# Building a binder for a helix-turn-helix protein from Spirosomataceae

We begin with two sequences. The first is the target, a helix-turn-helix protein, possibly only one domain of it: MKSKKDLIVDAQPVKEKSVIKLIVEGEEGSLWGRVEYENNLIVDEADSIEQLQKQMRQLLSDFHDLDSKSYEFVIEFDLTAFFIEFDFLKMTKIAELSGLNGSLVRQYATGKKHPSAKQAEKIENAVKQLAQQLSNVHIYAR
The second is the starting binder, a minibinder of 83 residues: MKRKRKYFKIESKEDILEALEELVRDYREAESFEERRAIIEEVKDVYEAALENGIPIPPPEELMAVGDGGAASAMNMVRRMLQ

Where do they meet? On the target, most of the site is strand: E25, G26, E27, W32, R34 and the run from N40 to E45. A helix adds F63. So the surface mixes greasy residues (W32, L41, I42, V43, F63) with acids (E25, E27, D44, E45).

The binder answers with four helices. In helix 1, Y27 rests on L41 and V43, and R28 pairs with E36. In helix 2, F33 covers E25, G26, E27 and W32, I40 also meets W32, and R36 and R37 form salt bridges with E25 and E27. M64 in helix 3 and M75 in helix 4 sit against F63, and further along helix 4, R80 pairs with D44 and E45.

Everything here about structure and binding is computed, not measured in a laboratory. Each design alters the best one so far, which we call the reference. Try to guess each answer before reading on.

## 1. Positions 71 and 75

Suppose the reference acquires A71→G and M75→R, both in helix 4. A71 just grazes the target's N40, while M75 lies against F63. Which way would binding move?

Downward, most likely, and by a large margin in the prediction. The reference stays. The model cannot place this variant reliably, so there are no new contacts to read. One plausible reason is that R75 sets a charge where a greasy side chain met the aromatic F63, but G71 changes too, and the two are not separated.

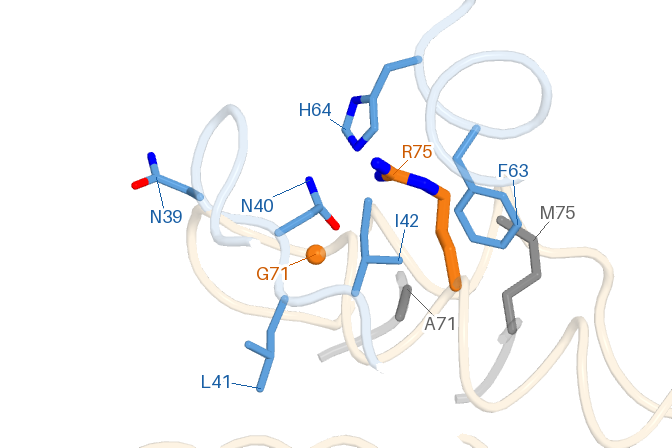
The edits A71→G and M75→R, with the old side chains gray, the new ones orange and the target's residues, including N40 and F63, blue; the variant is laid onto the earlier design's pose. These views use one predicted model apiece and draw its polar contacts as dashes; the text follows the consensus of the predictions, so the two can differ.

## 2. Position 68

Here is a single edit, D68→S, at a helix 4 residue that makes only slight contact with the target's N39. Could someone tell me whether it improves the binder's affinity for the target?

No, affinity is predicted to drop, and steeply. The reference is unchanged. No trustworthy pose comes with the variant. Serine is smaller than aspartate and carries no charge, yet D68 has so little contact to lose that the interface does not explain the size of the fall.

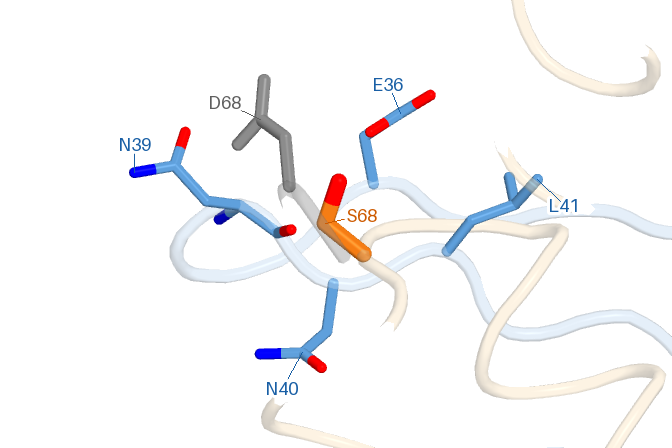
The edit D68→S, laid onto the earlier design's pose, near the target's E36, N39, N40 and L41.

## 3. Positions 64 and 69

Now take M64→A in helix 3 with G69→R in helix 4. M64 packs against F63, and G69 pairs backbone to backbone with N39 and L41. If there is time, could we check whether this gives the target a stronger partner than the reference?

No, an equivalent one is predicted, so the reference stays. A64 holds no lasting contact with the target, and R69 now leans on N40. Elsewhere S73 and N76 move onto F63, and M81 reaches W32. Perhaps these greasy and polar replacements make up for what M64 and G69 gave.

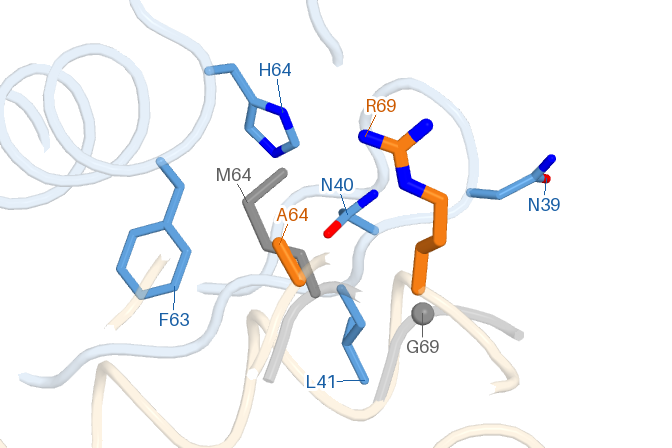
The edits M64→A and G69→R, with the target's N39, N40, L41, F63 and H64.

## 4. Position 24

V24 sits in helix 1 and brushes the target's L41. The edit is V24→M, one greasy side chain for a longer one. Is it harmful or helpful to the complex?

Harmful, the prediction says, and plainly so. We keep the reference. The variant's pose is too uncertain to show what M24 touches. Since both residues are hydrophobic, polarity is an unlikely culprit; the greater length of methionine may be what fits badly.

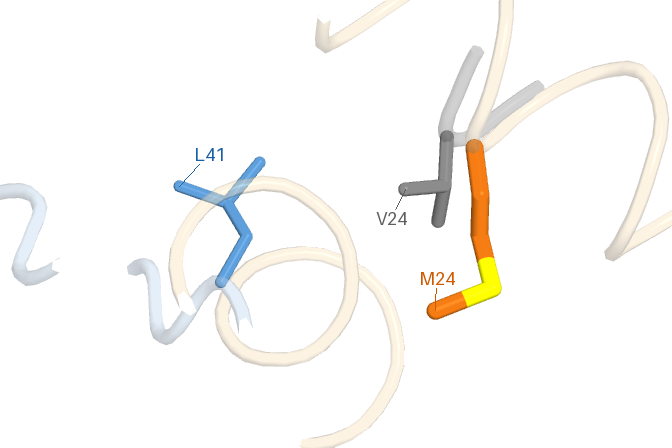
The edit V24→M, laid onto the earlier design's pose, beside the target's L41.

## 5. Positions 33 and 37

Let the reference take on F33→Y and R37→A, both in helix 2. F33 covers E25, G26, E27 and W32; R37 forms a salt bridge with E27 and also packs on W32. In which direction does binding go?

Downward, most likely, with a large predicted loss, so the reference holds its place. The contacts of Y33 and A37 cannot be read with any confidence. Alanine has no charge to offer E27, which may account for part of the loss. What the added hydroxyl of Y33 does by itself remains open.

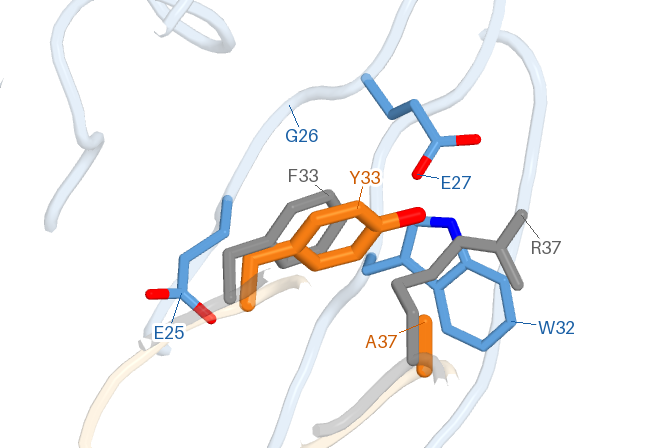
The edits F33→Y and R37→A, laid onto the earlier design's pose, around the target's E25, G26, E27 and W32.

## 6. Positions 68 and 72

Next come D68→E and A72→R in helix 4. D68 skims N39, while A72 is tucked against N40, I42 and F63. I would be glad to know: does the pair improve the binder's affinity?

No, affinity is expected to drop a long way, and the reference carries on. Again the model commits to no pose. Glutamate keeps the negative charge at 68, whereas arginine puts a long, charged side chain where a small one sat against I42 and F63. That makes R72 the likelier problem, though the design does not isolate it.

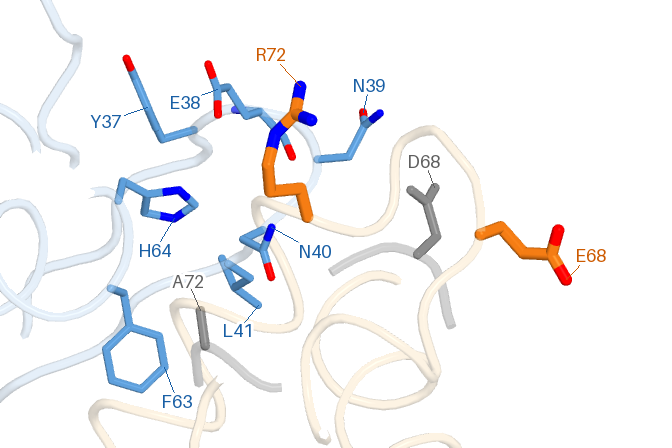
The edits D68→E and A72→R, laid onto the earlier design's pose, with target residues including N39, N40, L41 and F63.

## 7. Positions 71 and 72

Staying in helix 4, consider A71→L with A72→N. A71 has only a glancing contact with N40; A72 packs on N40, I42 and F63. Is the result a stronger partner for the target than the reference?

No, a much weaker one is predicted, and the reference is kept. Where L71 and N72 would settle is unclear. Both are bulkier than alanine, and asparagine is polar beside I42 and F63, so crowding or polarity could be to blame. The design cannot say which edit matters more.

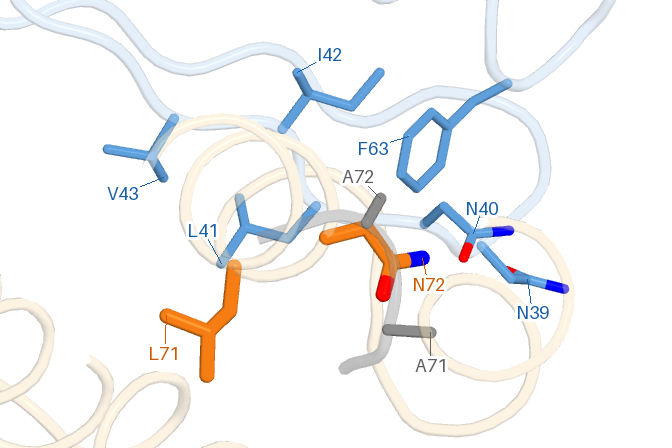
The edits A71→L and A72→N, laid onto the earlier design's pose, near target residues including N40, I42 and F63.

## 8. Positions 33 and 36

Back to helix 2, with F33→H and R36→Y. F33 covers E25, G26, E27 and W32. R36 pairs with E25, although it also lies close to R34, which has the same charge. Harmful or helpful to the complex?

Neither; the prediction is roughly neutral, and the reference stays. The binder shifts on the target. H33 now hydrogen-bonds to R34, Y36 packs on L41, and R37 takes up a salt bridge with E25. R28 loses its links to E36 and N39. One reading is that the new polar and charged contacts offset the old ones.

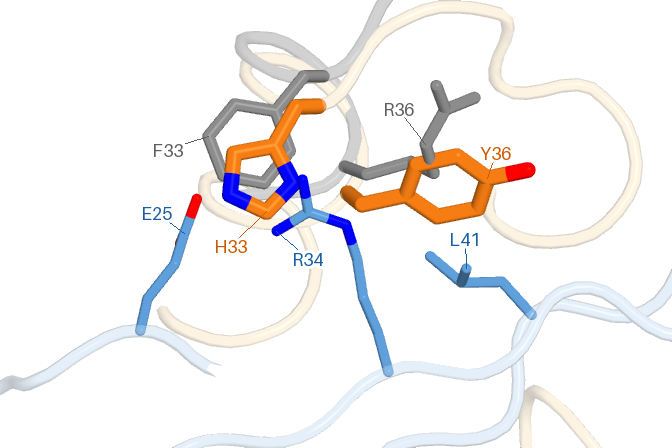
The edits F33→H and R36→Y, with the old binder laid onto the new pose, beside the target's E25, R34 and L41.

## 9. Positions 33 and 72

What if the reference receives F33→Q in helix 2 and A72→D in helix 4? F33 spans E25, G26, E27 and W32, and A72 nestles against N40, I42 and F63. Which way does binding move?

Downward, most likely, and far. The reference survives this prediction too. No dependable pose shows the new contacts. Both edits put polar groups where hydrophobic side chains met W32 or F63, which probably costs binding, but the two losses cannot be told apart.

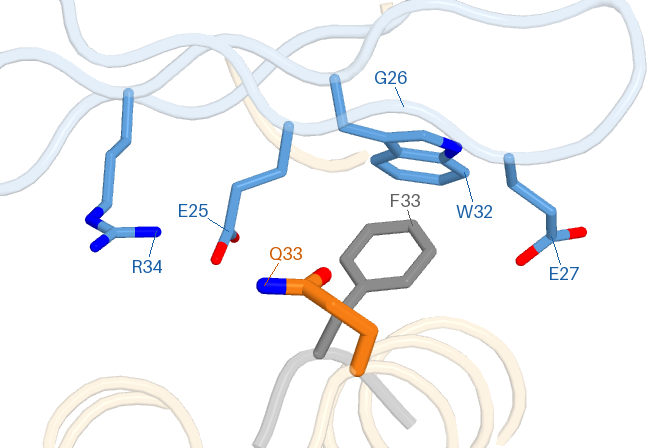
The edit F33→Q, laid onto the earlier design's pose, among the target's E25, G26, E27, W32 and R34.

## 10. Positions 28 and 72

This design joins R28→A in helix 1 to A72→F in helix 4. R28 forms a salt bridge with E36, hydrogen-bonds to the backbone of N39 and packs on L41. A72 touches N40, I42 and F63. Can anyone tell me whether affinity improves?

No, it is predicted to drop, plainly though not drastically, and the reference remains. A28 keeps no steady hold on the target. F72 packs on L41 instead of its former neighbors, and S73 moves onto F63. Phenylalanine may simply be too large for the place alanine filled, while the lost charge at 28 may also count.

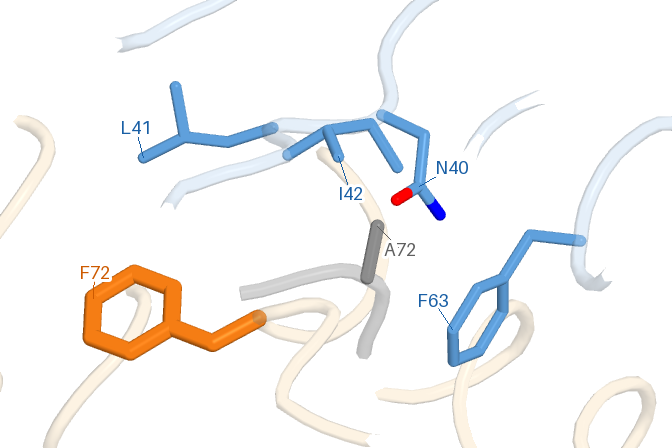
The edit A72→F, with the target's N40, L41, I42 and F63.

## 11. Positions 73 and 76

Two lysines now enter helix 4: S73→K and N76→K. S73 pairs backbone to backbone with L41. N76 hydrogen-bonds to the backbone of V43 and packs on V43 and D44. If we check this one, do we find a stronger partner than the reference?

No, a far weaker one, according to the prediction. The reference stands. The model gives no clear view of either lysine. A positive charge might seem welcome near D44, but two long, charged side chains close to L41 and V43 may be a poor match. The edits come together, so the blame is shared.

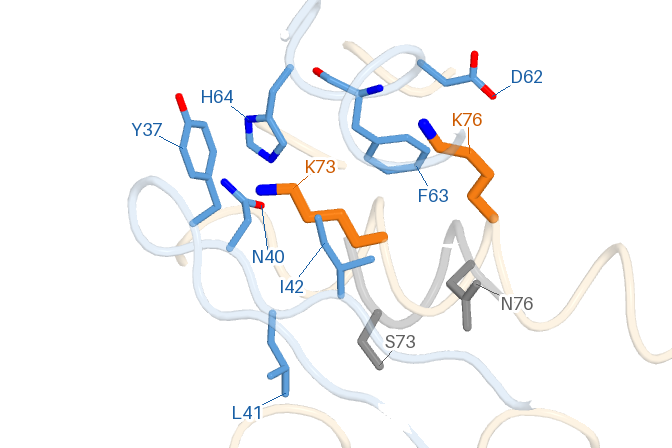
The edits S73→K and N76→K, laid onto the earlier design's pose, near target residues including L41, I42 and F63.

## 12. Positions 37 and 80

Consider R37→S in helix 2 and R80→Y in helix 4. R37 bridges to E27 and packs on W32; R80 bridges to D44 and E45. Is removing both arginines harmful or helpful to the complex?

Harmful, by a plain margin in the prediction, so the reference is retained. The replacements have no reliably modelled contacts. Neither serine nor tyrosine normally carries a positive charge, so the likely cost is the lost attraction to the target's acids. How it divides between the two positions is unknown.

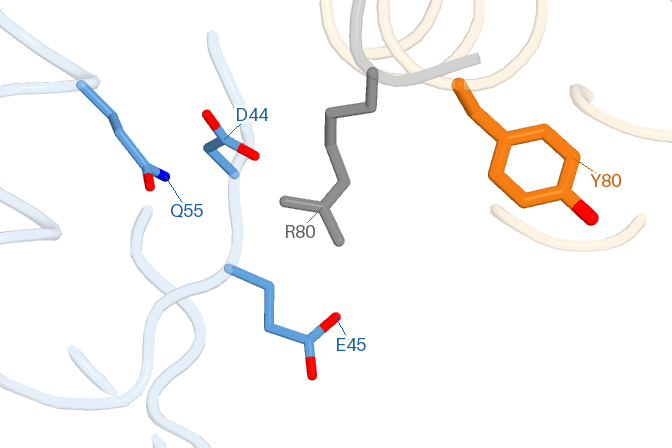
The edit R80→Y, with the target's D44, E45 and Q55.

## 13. Positions 64 and 73

M64→A returns, this time with S73→N. M64 in helix 3 packs on F63, and S73 in helix 4 shares a backbone pairing with L41. If the reference acquires both, where does binding go?

Downward, most likely, by a plain amount, and the reference is not replaced. No firm pose is available. Alanine at 64 also appeared in design 3, where predicted binding held level, so its smaller size is not a sufficient explanation. Asparagine at 73 may contribute, but the contacts leave this unsettled.

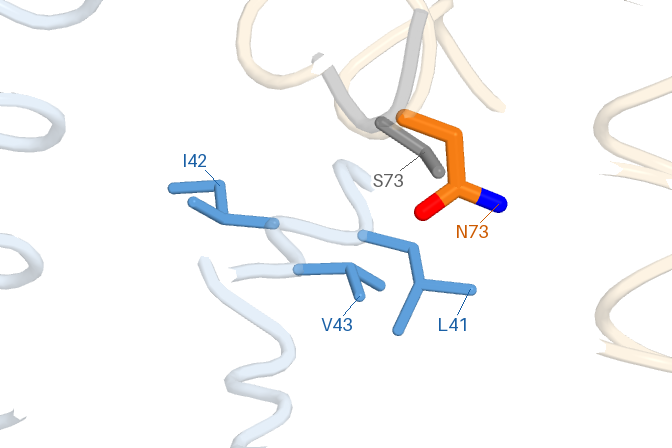
The edit S73→N, with the target's L41, I42 and V43.

## 14. Positions 28 and 75

Now R28→E in helix 1 goes with M75→H in helix 4. R28 pairs with E36, hydrogen-bonds to the backbone of N39 and packs on L41; M75 packs on F63. Would you say the binder's affinity improves?

No, the prediction is a large drop, and the reference stays put. The new side chains have no confident placement. Histidine is more polar than methionine, as arginine was at 75 in design 1, so a loss of greasy contact with F63 is a fair suspicion. E28 reverses a charge as well, and this design cannot separate the two.

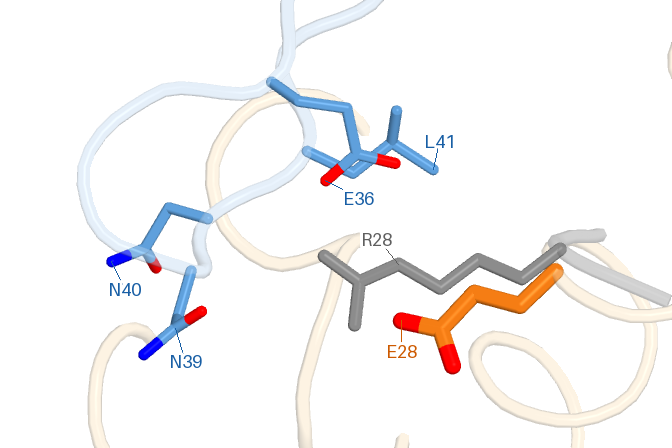
The edit R28→E, laid onto the earlier design's pose, near the target's E36, N39, N40 and L41.

## 15. Positions 64 and 68

Take M64→Y in helix 3 and D68→L in helix 4. M64 packs on F63, and D68 barely meets N39. Does the target gain a stronger partner than the reference?

Yes, a much stronger one is predicted, and this design becomes the new reference. Y64 still packs on F63, L68 has no lasting contact with the target, and M77 now also reaches E45. An aromatic ring facing the aromatic F63 is a plausible source of the gain, though L68 may help in ways the contacts do not show.

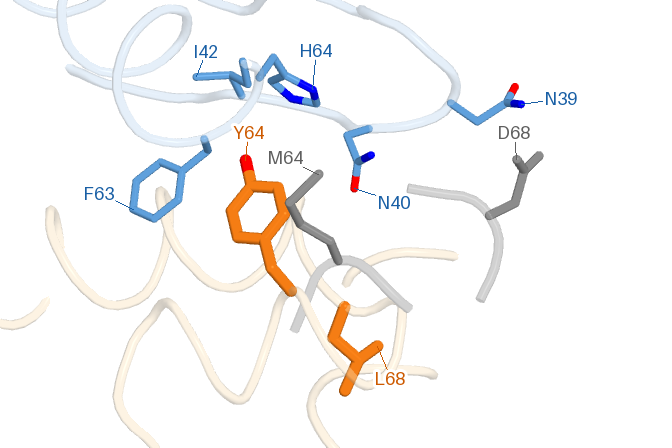
The edits M64→Y and D68→L, with the target's N39, N40, I42, F63 and H64.

## 16. Position 77

On the new reference we try one edit, M77→L, in helix 4. M77 packs on W32, D44 and E45. Helpful or harmful to the complex?

Helpful, and plainly so in the prediction; the design becomes the reference. L77 keeps W32 and gives up its contacts with the two acids. As this edit stands alone, the predicted gain belongs to it. Leucine may suit the greasy W32 better because of its more compact shape.

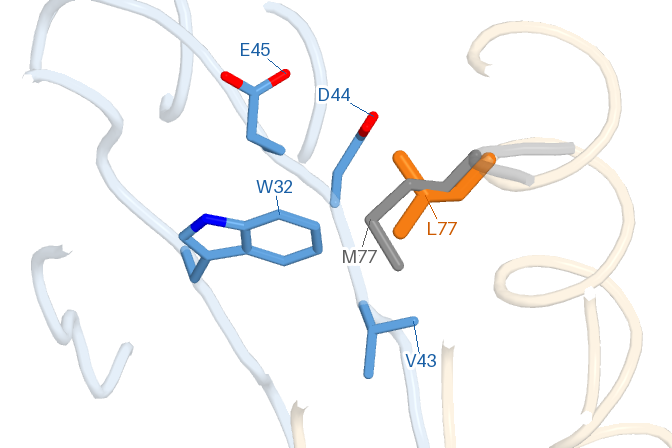
The edit M77→L, with the target's W32, V43, D44 and E45.

## 17. Positions 28 and 74

Finally, R28→E in helix 1 is paired with A74→I in helix 4. R28 holds E36 by a salt bridge, bonds to the backbone of N39 and packs on L41. A74 only grazes V43. In which direction does binding move?

Upward, most likely, by a plain margin, and the design becomes the reference. E28 merely brushes L41, while I74 packs on V43, and I40 and M81 both press against W32. The larger hydrophobic side chain at 74 is the likelier help, but the design does not isolate it from E28.

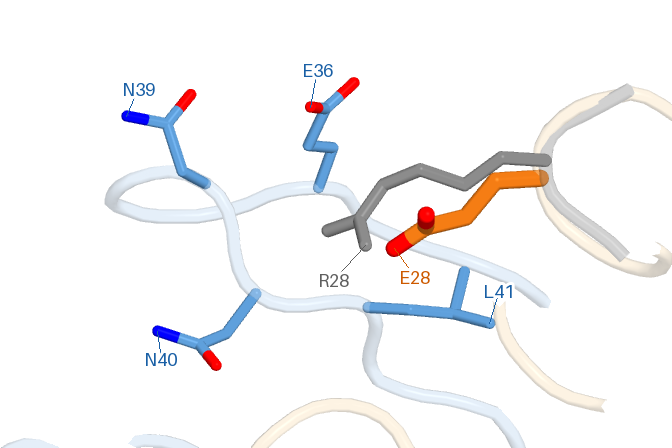
The edit R28→E, with the target's E36, N39, N40 and L41.

## The best design

The last design is the best of all. It carries R28→E, M64→Y, D68→L, A74→I and M77→L, and is predicted to bind far better than the start: MKRKRKYFKIESKEDILEALEELVRDYEEAESFEERRAIIEEVKDVYEAALENGIPIPPPEELYAVGLGGAASIMNLVRRMLQ

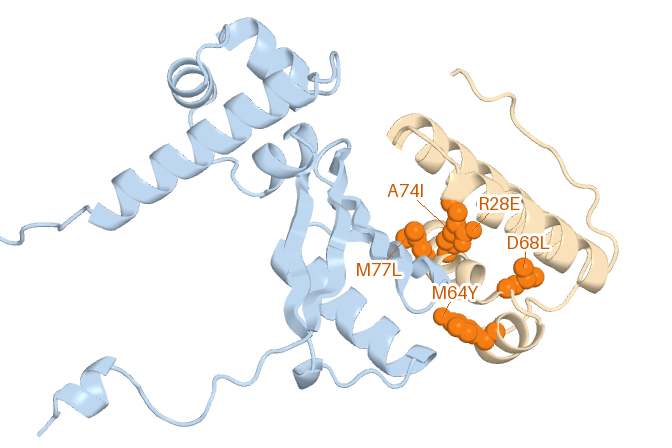
The whole final complex, with the target pale blue, the binder pale orange and the side chains that differ from the start shown as orange spheres.

## What this target wants from a binder

What do the predictions favor? First, greasy side chains over the target's hydrophobic patches. L77, I40 and M81 gather on W32, with F33 alongside; I74 and Y27 meet V43; Y64 covers F63. Of these, only leucine at 77 is supported by an edit made alone.

Second, arginines opposite the acids. In the final model R36 pairs with E25, R37 with E27 and R80 with D44. Both designs that remove R37 lose predicted binding, each with a second edit. R36 looks more replaceable, since tyrosine there held level alongside H33. The salt bridge from R28 to E36 also seems dispensable, at least in the company of I74.

Third, a small residue at 72. Arginine, asparagine, aspartate and phenylalanine all accompany losses there, always with another edit, so alanine is the cautious choice. Polar replacements at 75 also coincide with large losses.

Last, some positions matter more than their contacts suggest. Serine at 68 and methionine at 24 are each predicted to hurt on their own, although the original residues scarcely meet the target. Leucine at 68 is at least compatible with a strong prediction when Y64 is present.